# A nanobody against an S1 RNA-binding domain: a residue-by-residue notebook

An exposed phenylalanine, set in a strand and ringed by smaller nonpolar residues, was the most distinctive feature of this binding site. It belonged to an S1 RNA-binding domain-containing protein from Actinomycetes, a member of a family best known for gripping RNA. The binder was a nanobody, a single antibody domain that reaches its target mainly through three loops, CDR1 to CDR3.

Structures and outcomes alike came from computation; no experiment has checked whether any change helped or hurt binding.

Target sequence: MTETLLSSGDEIAVTITAVKPFGMFVETAAGVPGLVRGSGADIGDVVRVGVVEFDPAARRFSATLA

Starting nanobody: DVQLVESGGGLVQPGGSLRLSCAYSGSSSGIWLIDWYRQAPGKERELVAGIFIGLLSRADSTNYADSVKGRFTISRDSAKNTVYLQMNSLKPEDTAVYYCNALYYGSGGFRDYWGQGTQVTVSS

Folding the sequences together gives this model.
């Protein structure tokens, strides 16, 4: 049985929890971790992002700033 | 916990090549990103290259500092739990201690783990 927590194209709110030179790392309110390509947000910020991909086996996603 | 061990450093002449290895072990399934940083004496630690461990069917994705683009290549052998930094056309300004870093995600959120470093010296 396959469960999908997020889908490509979803627009969601996420919190920045780590920042690296090549990307920002985030969590959803449900604790699903993700990578956001881009910069300019600080740890603790809540931003809206568009989901690019979700990996249900690894329970992780990638996204871009909305 | 994640453990990282760097190797492959050494003394090389300008124009030469070295391949650094970062072997990762422990709870490695939570690793999202392996980066190489370097630090020369009296300077701040700077990012050299990074590799995001692939999501879904996508290949790993790589990023490079401008100063090393075209000369350095980061790659991963997942069967060996090792990330490589192939360094070609080495210059004296590449002299530094090179560190690998793993960005890990676990029950406490995102965490960084660091290796001990390996010295690269580029000199005549």

Residues were counted straight along each chain, not by an antibody scheme. The phenylalanine was the target's Phe25. In the starting model, the binder's Trp32, Phe52, Leu103 and Phe110 all lay against it. Around this center, the binder's Asp112 formed a salt bridge with the target's Lys20, its Arg58 formed another with Glu53, and its Tyr105 hydrogen-bonded to Glu27 and to the backbone of Gly31.

## Step 1: F52L

The mutation F52L, in CDR2, improved the modelled interface, and it was carried forward. Phe52 had rested on the target's Phe22, Phe25 and Leu35, and Leu52 kept all three contacts with a smaller, still nonpolar side chain. Nearby, the binder's Ser61 gained contact with Phe22, while Leu47 lost it and Phe110 let go of Ala18. A likely reason is that leucine matched this greasy patch without needing an aromatic ring.

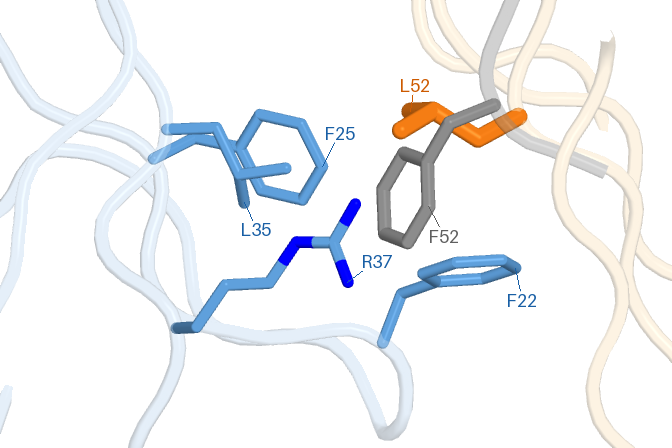
Close-up of F52L beside the target's Phe22, Phe25, Leu35 and Arg37, with the old side chain in gray, the new one in orange and the target in blue. In every panel, a dashed line is a polar contact in that particular model; some don't hold up in repeat predictions, and the text doesn't count them.

## Step 2: D35I/I51L/L103E

This triple mutation touched CDR1, CDR2 and CDR3, and its predicted effect was strongly negative; the best design so far stayed as it was. Asp35 and Ile51 had made only marginal contact with the target, around Lys20, Pro21 and Phe22. Leu103 had done more, covering Lys20 and Phe25. The variant gave no reliable binding pose, so its new contacts could not be read. Placing a charged glutamate against Phe25 may have contributed, but the three changes were never separated.

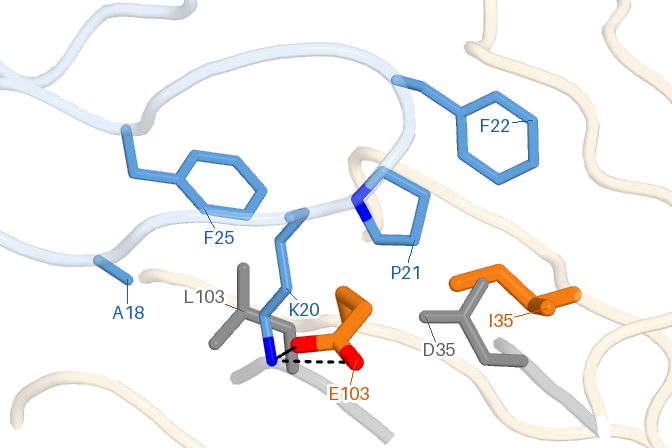
Close-up of L103E and D35I, with the target's Ala18, Lys20, Pro21, Phe22 and Phe25.

## Step 3: G50W/L56R/N101E

Here the modelled interface deteriorated badly, and the mutations were dropped. Gly50 in CDR2 had sat at the fringe of Phe22, Leu56 in CDR2 had leaned on the target's Glu53 and Asp55, and Asn101 in CDR3 had hydrogen-bonded to Lys20. No trustworthy pose emerged for the variant. On charge alone, arginine beside two acids and glutamate beside a lysine looked reasonable, so the bulk of tryptophan in place of glycine is one suspect. The data could not single it out.

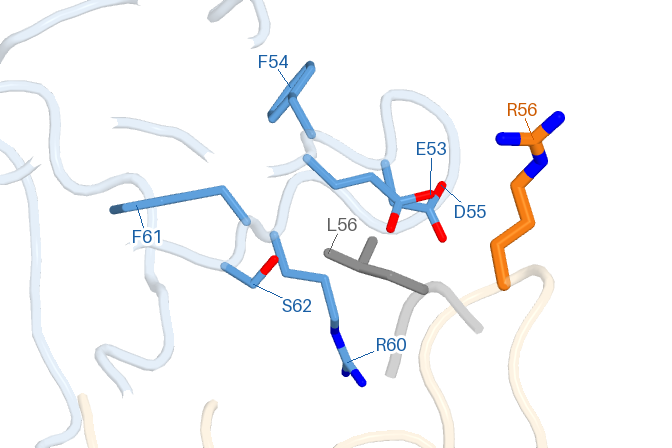
Close-up of L56R, the variant laid onto the earlier design's pose, with the target's Glu53, Phe54, Asp55, Arg60, Phe61 and Ser62.

## Step 4: L33I

The predicted effect of L33I, a single change in CDR1, was negative, and Leu33 was kept. Isoleucine held the same three target residues as leucine had: Lys20, Phe22 and Phe25. The differences lay elsewhere in the binder. Leu52 lost Phe25, Ser61 lost Phe22, and Asn101 lost its hydrogen bond to Lys20. The branched side chain was just as nonpolar, so its shape may have unsettled these neighbors.

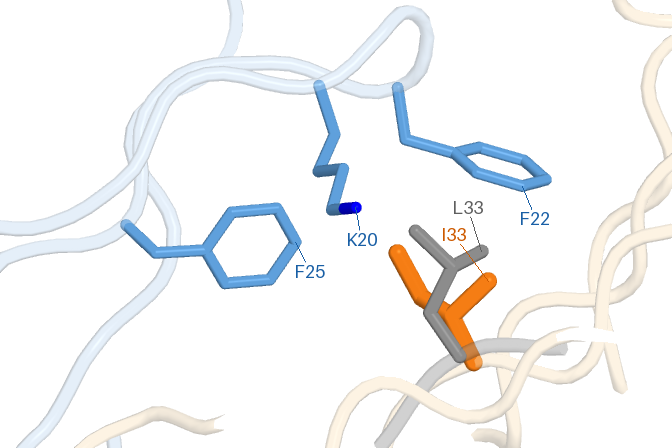
Close-up of L33I, with the target's Lys20, Phe22 and Phe25.

## Step 5: S29Q/L52V/F110Y

With these three mutations together the modelled interface became far worse, and none was retained. Ser29 in CDR1 had only brushed Arg60, and Gln29 found no lasting partner. In CDR2, Val52 held on to Leu35 but lost Phe22 and Phe25. In CDR3, Phe110 had covered Phe25 and Pro33; Tyr110 kept Phe25, gave up Pro33 and met Thr17 and Ala18 instead. Ser57 gained a backbone hydrogen bond to Glu53, while Tyr105 lost its bond to the backbone of Gly31. The shorter valine probably covered too little of the aromatic surface, though the other changes may share the blame.

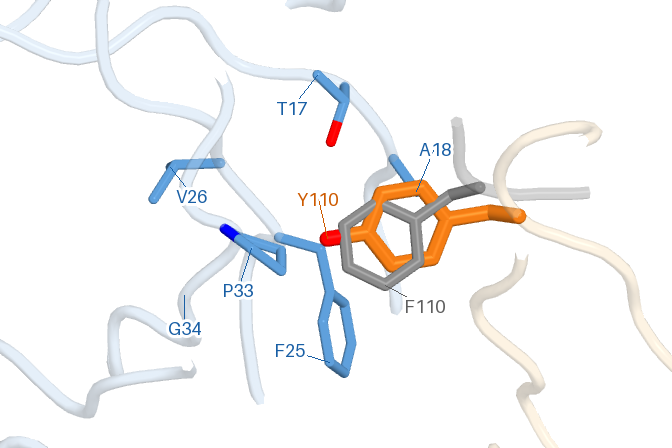
Close-up of F110Y, with the target's Thr17, Ala18, Phe25, Val26, Pro33 and Gly34.

## Step 6: L33E/I51F

This pair, one mutation in CDR1 and one in CDR2, had a negative predicted effect, so the best design so far did not change. Glu33 stayed against Phe22 but lost Lys20 and Phe25. Residue 51 remained at the edge of Phe22 as either isoleucine or phenylalanine. The binder's Asp35 now formed a salt bridge with Lys20, and Ser57 hydrogen-bonded to Glu53, yet Leu52 lost Phe25 and Tyr105 lost Glu27. Arg58 also came near Arg37, a like charge. A charged side chain was probably a poor replacement for leucine between two phenylalanines.

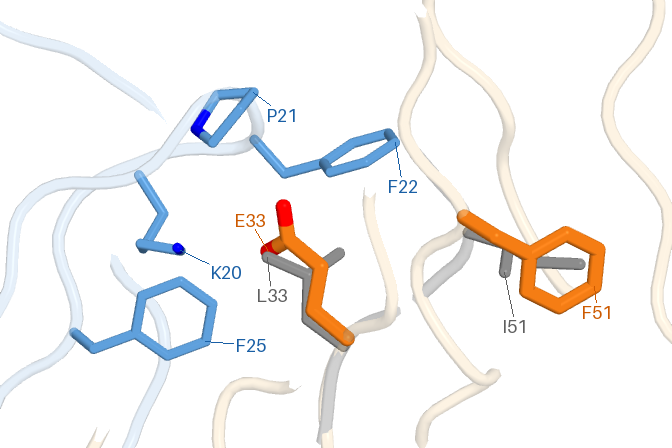
Close-up of L33E and I51F, with the target's Lys20, Pro21, Phe22 and Phe25.

## Step 7: L55H

L55H, a lone CDR2 mutation, left the modelled interface essentially unchanged, and Leu55 was kept. Leucine had rested on Leu35 and Arg60; histidine stayed on Arg60 but exchanged Leu35 for Ala58. Elsewhere, Arg58 formed a salt bridge with Glu53 while Leu56 drew away from that same residue. These gains and losses may simply have offset each other.

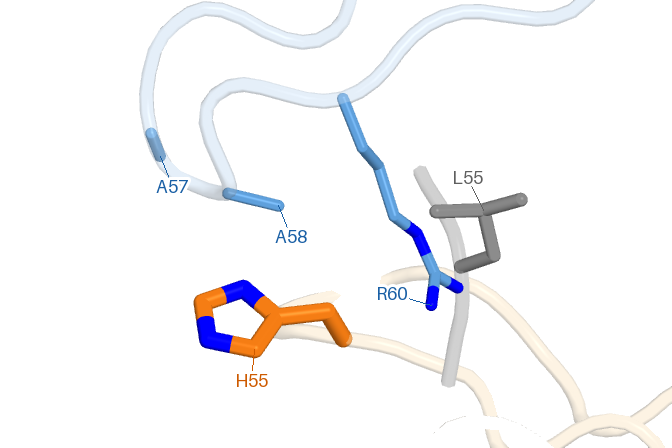
Close-up of L55H, the old binder laid onto the new pose, with the target's Ala57, Ala58 and Arg60.

## Step 8: L56F/L103F/F110Y

The predicted effect of this triple mutation was strongly negative, and it was not adopted. Phe56 kept Asp55 but lost Glu53. Phe103 kept Lys20 and Phe25 and added Ala18. Tyr110 gained contact with Thr17, including a hydrogen bond, but lost Pro33. There were further gains, among them a salt bridge from Arg58 to Glu53, but Leu52 came away from both Phe22 and Phe25. That loss at the center of the site may have outweighed the new polar bonds; which mutation caused it was unclear.

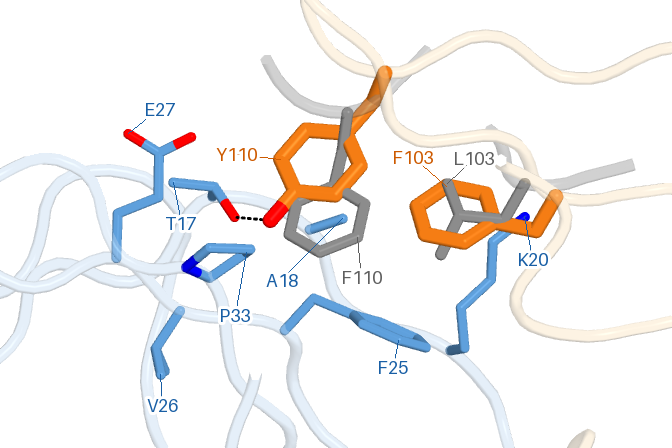
Close-up of F110Y and L103F, with the target's Thr17, Ala18, Lys20, Phe25, Val26, Glu27 and Pro33.

## Step 9: L52G/L55Y/F110K

These mutations, two in CDR2 and one in CDR3, made the modelled interface far worse and went no further. Before the change, Leu52 had covered Phe22, Phe25 and Leu35, Leu55 had met Leu35 and Arg60, and Phe110 had sat on Phe25 and Pro33. Afterwards no dependable pose remained. Glycine has no side chain to cover nonpolar surface, and lysine brings a charge to it, so the combination plausibly stripped the center of the interface.

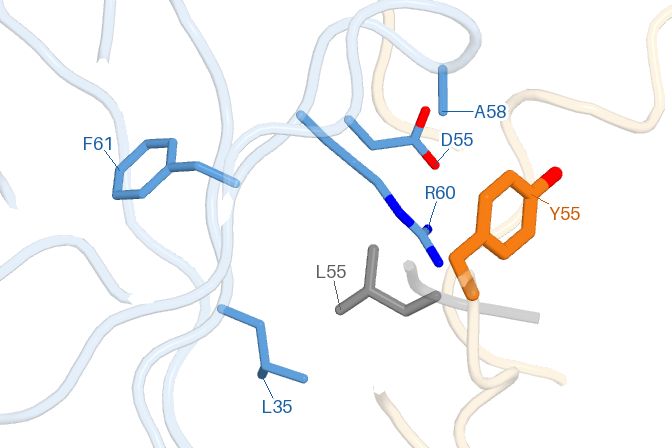
Close-up of L55Y, with the target's Leu35, Asp55, Ala58, Arg60 and Phe61.

## Step 10: Y105D/D112E

For this CDR3 pair the predicted effect was again strongly negative, and Tyr105 and Asp112 both stayed. Tyr105 had hydrogen-bonded to Glu27 and to the backbone of Gly31 while its ring lay against Pro33. Asp112 had paired with Lys20. The variant's pose was too uncertain to interpret. Since D112E preserved the negative charge, Y105D looks the likelier culprit: it removed a ring and set an acid near the target's Glu27.

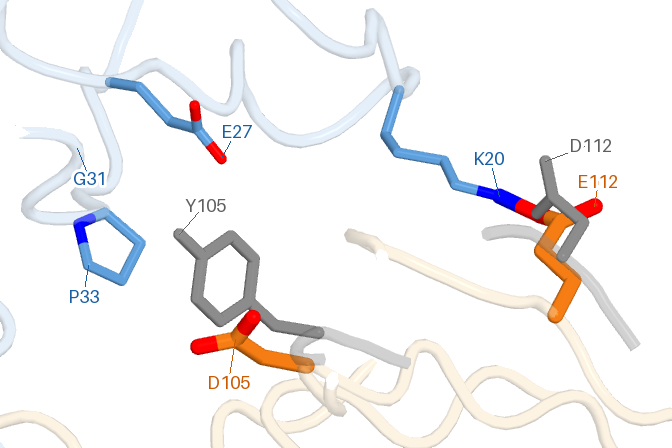
Close-up of Y105D and D112E, with the target's Lys20, Glu27, Gly31 and Pro33.

## Step 11: L33A/L56G/L103F

One mutation in each CDR, taken together, caused a large deterioration in the modelled interface, and all three were set aside. Ala33 reached only Phe22, losing Lys20 and Phe25. Gly56 was left with a faint touch on Asp55. Phe103 again covered Ala18, Lys20 and Phe25, but Asn101 lost its hydrogen bond to Lys20. Leu55 picked up Phe61 and Ser62. The two shortened side chains probably gave up more contact than the larger residue 103 restored.

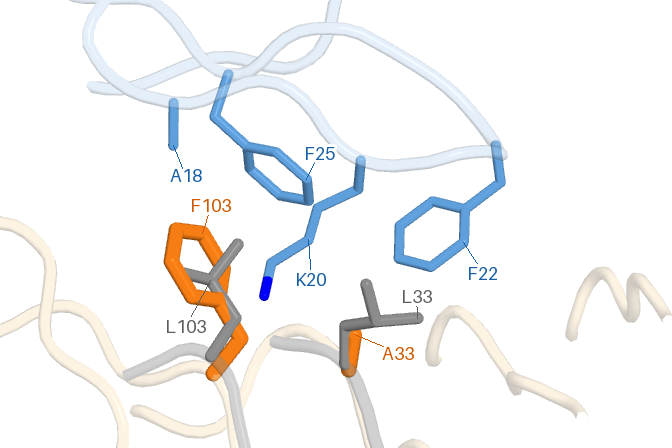
Close-up of L103F and L33A, with the target's Ala18, Lys20, Phe22 and Phe25.

## Step 12: G50S/L103K

The outcome of this CDR2 and CDR3 pair was a strongly negative predicted effect, so the best design so far stood. Ser50 made no lasting contact. Lys103 left Lys20 and Phe25 for Phe22, and the whole binder moved on the target. Residues 29 and 31 gained backbone hydrogen bonds to Arg60, but Leu33 lost Lys20 and Phe25. Repulsion between Lys103 and the target's Lys20 could have driven the move.

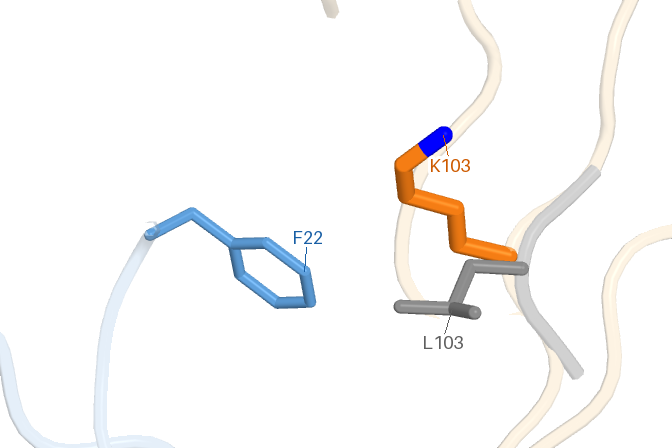
Close-up of L103K, the old binder laid onto the new pose, with the target's Phe22.

## Step 13: L33I/L103F

Combining L33I in CDR1 with L103F in CDR3 improved the modelled interface, and the pair was carried forward. Ile33 touched Lys20, Phe22 and Phe25, just as leucine had. Phe103 kept Lys20 and Phe25 and extended to Ala18. Arg58 formed a salt bridge with Glu53 and Asn63 met Pro21, while Asn101 lost its bond to Lys20. L33I had been unfavorable alone, so the benefit depended on L103F or on the pairing; the larger aromatic ring probably covered more nonpolar surface.

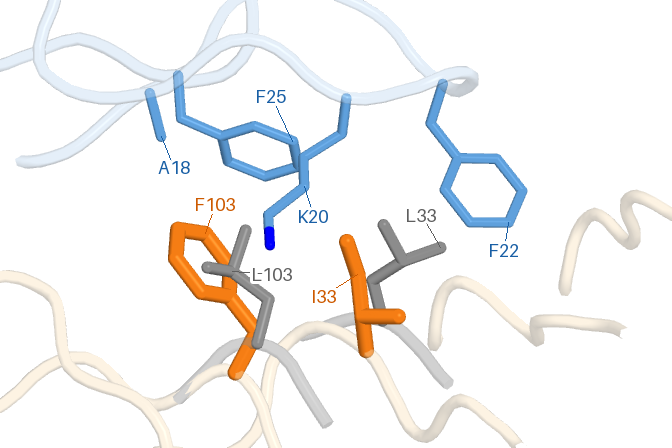
Close-up of L33I and L103F, with the target's Ala18, Lys20, Phe22 and Phe25.

## Step 14: Y105F

Y105F, in CDR3, produced no appreciable predicted change, and Tyr105 was retained. Phenylalanine stayed against Glu27 and Pro33 but could not make the hydrogen bonds to Glu27 and the backbone of Gly31, because it lacks the hydroxyl. The ring therefore seemed to supply most of this residue's modelled value.

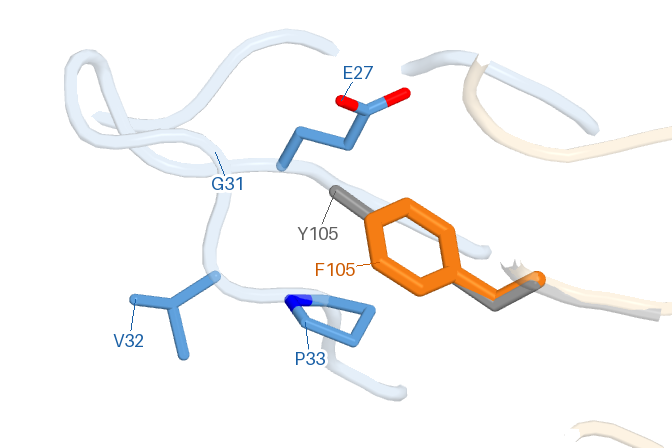
Close-up of Y105F, with the target's Glu27, Gly31, Val32 and Pro33.

## Step 15: W32I/L52Y/R58H

This combination of one CDR1 and two CDR2 mutations made the modelled interface far worse, and it was rejected. Trp32 had spanned Phe25, Pro33, Gly34 and Arg60, Leu52 had covered Phe22, Phe25 and Leu35, and Arg58 had paired with Glu53. No reliable pose replaced them. Isoleucine is much smaller than tryptophan and probably could not span the same surface, but the separate contributions stayed unknown.

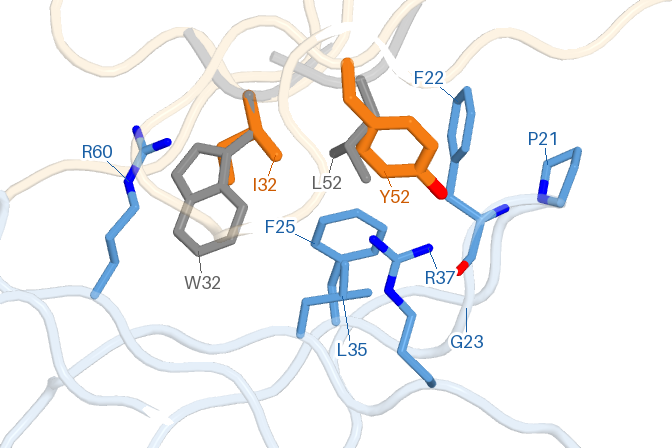
Close-up of W32I and L52Y, the variant laid onto the earlier design's pose, with the target's Pro21, Phe22, Gly23, Phe25, Leu35, Arg37 and Arg60.

## Step 16: I51F/L55H/R111K

The predicted effect of these three mutations was positive, and they joined the best design so far. In CDR2, Phe51 stayed at the margin of Phe22, while His55 touched and hydrogen-bonded to both Asp55 and Arg60, where Leu55 had met only Arg60. In CDR3, residue 111 had no steady contact as arginine or as lysine. Ser57 gained a backbone hydrogen bond to Glu53, although Arg58 lost its salt bridge there and moved near Arg60. Histidine's polarity probably suited this charged edge, but L55H had been neutral in an earlier background, so it could not be given sole credit.

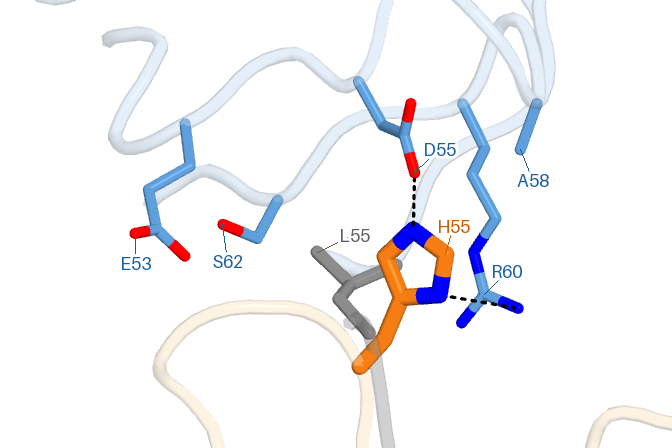
Close-up of L55H, with the target's Glu53, Asp55, Ala58, Arg60 and Ser62.

## Step 17: L52V/S57G

In this CDR2 pair the modelled interface deteriorated sharply, and Leu52 and Ser57 remained. Leu52 had covered Phe22 and Leu35; Ser57 had hydrogen-bonded to Glu53 through both its backbone and its side chain. The variant settled into no reliable pose. Valine offered less nonpolar surface and glycine had no side chain to bond with, so either change could have contributed.

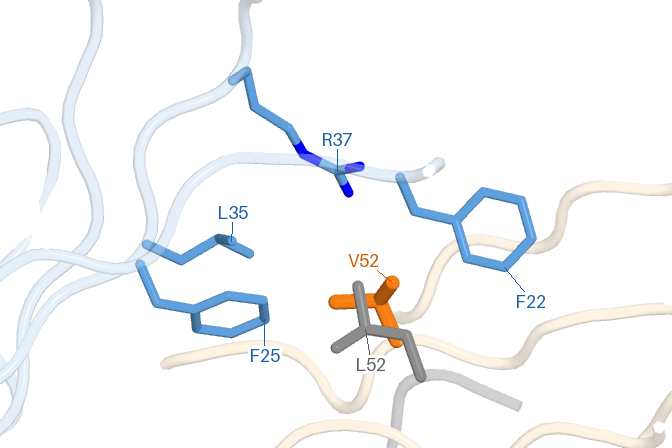
Close-up of L52V, with the target's Phe22, Phe25, Leu35 and Arg37.

## Step 18: R58S/F103Y

R58S in CDR2 and F103Y in CDR3 together had a negative predicted effect, and neither was kept. Arg58 had sat near two like charges, Arg37 and Arg60, and Ser58 made only slight contact with Arg37 and Glu53. Tyr103 kept Lys20 and Phe25 but lost Ala18. Relief of the charge clash might have been expected to help, so the contacts did not fully explain this result.

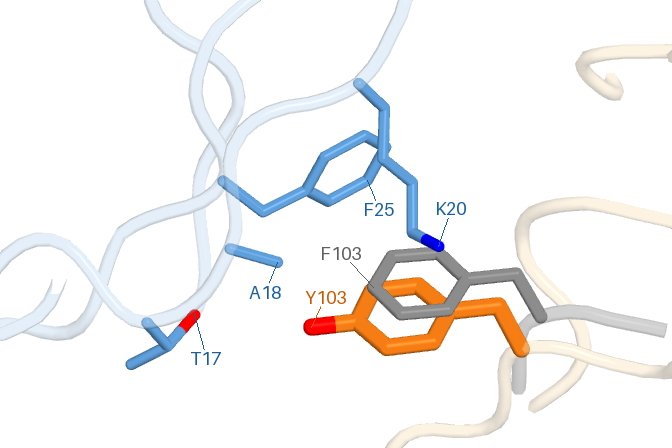
Close-up of F103Y, with the target's Thr17, Ala18, Lys20 and Phe25.

## The final design

The best design overall was the one reached in step 16. It carried L33I, I51F, F52L, L55H, L103F and R111K, and its modelled interface was far better than that of the starting nanobody.

Final nanobody: DVQLVESGGGLVQPGGSLRLSCAYSGSSSGIWIIDWYRQAPGKERELVAGFLIGHLSRADSTNYADSVKGRFTISRDSAKNTVYLQMNSLKPEDTAVYYCNAFYYGSGGFKDYWGQGTQVTVSS

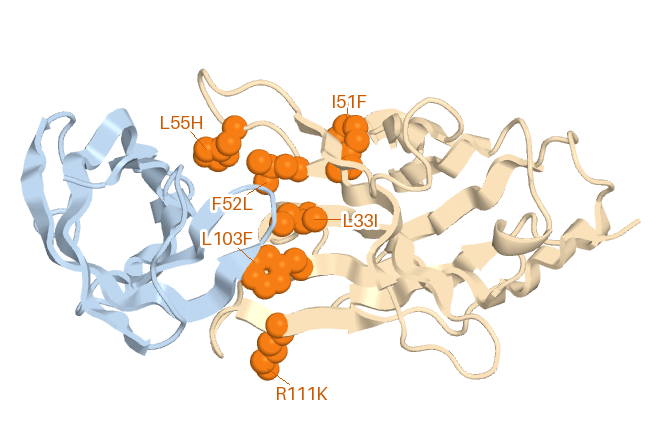
The whole final complex, with the target in pale blue, the binder in pale orange and the side chains that differ from the start as orange spheres.

## What this target wanted from a binder

The predictions favored a nonpolar center with polar contacts around it. Trp32, Ile33, Phe103 and Phe110 surrounded the target's Phe25, while Leu52 covered neighboring Phe22 and Leu35. Position 52 favored leucine: it improved on phenylalanine in a clean comparison, and valine, glycine and tyrosine appeared only in combinations that failed in the model. Position 103 favored a large aromatic, with phenylalanine succeeding beside Ile33 but not in every combination. Glutamate and lysine there accompanied large losses. Position 33 favored a branched nonpolar residue, and the choice between leucine and isoleucine depended on its surroundings.

At the rim, position 105 needed an aromatic ring more than a hydroxyl. Asp112 supplied a negative charge for Lys20, His55 met Asp55 and Arg60, and Ser57 bonded to Glu53. Leu56 lay beside Glu53 and Asp55, and none of its replacements appeared in a successful combination. Arg58 was more ambiguous, since it sat near target arginines in the final model.

The predictions advised against shrinking the side chains over Phe22 and Phe25, placing charge against them, or putting an acid near Glu27. Most of those warnings came from grouped mutations, so they remain inferences that single changes would need to test.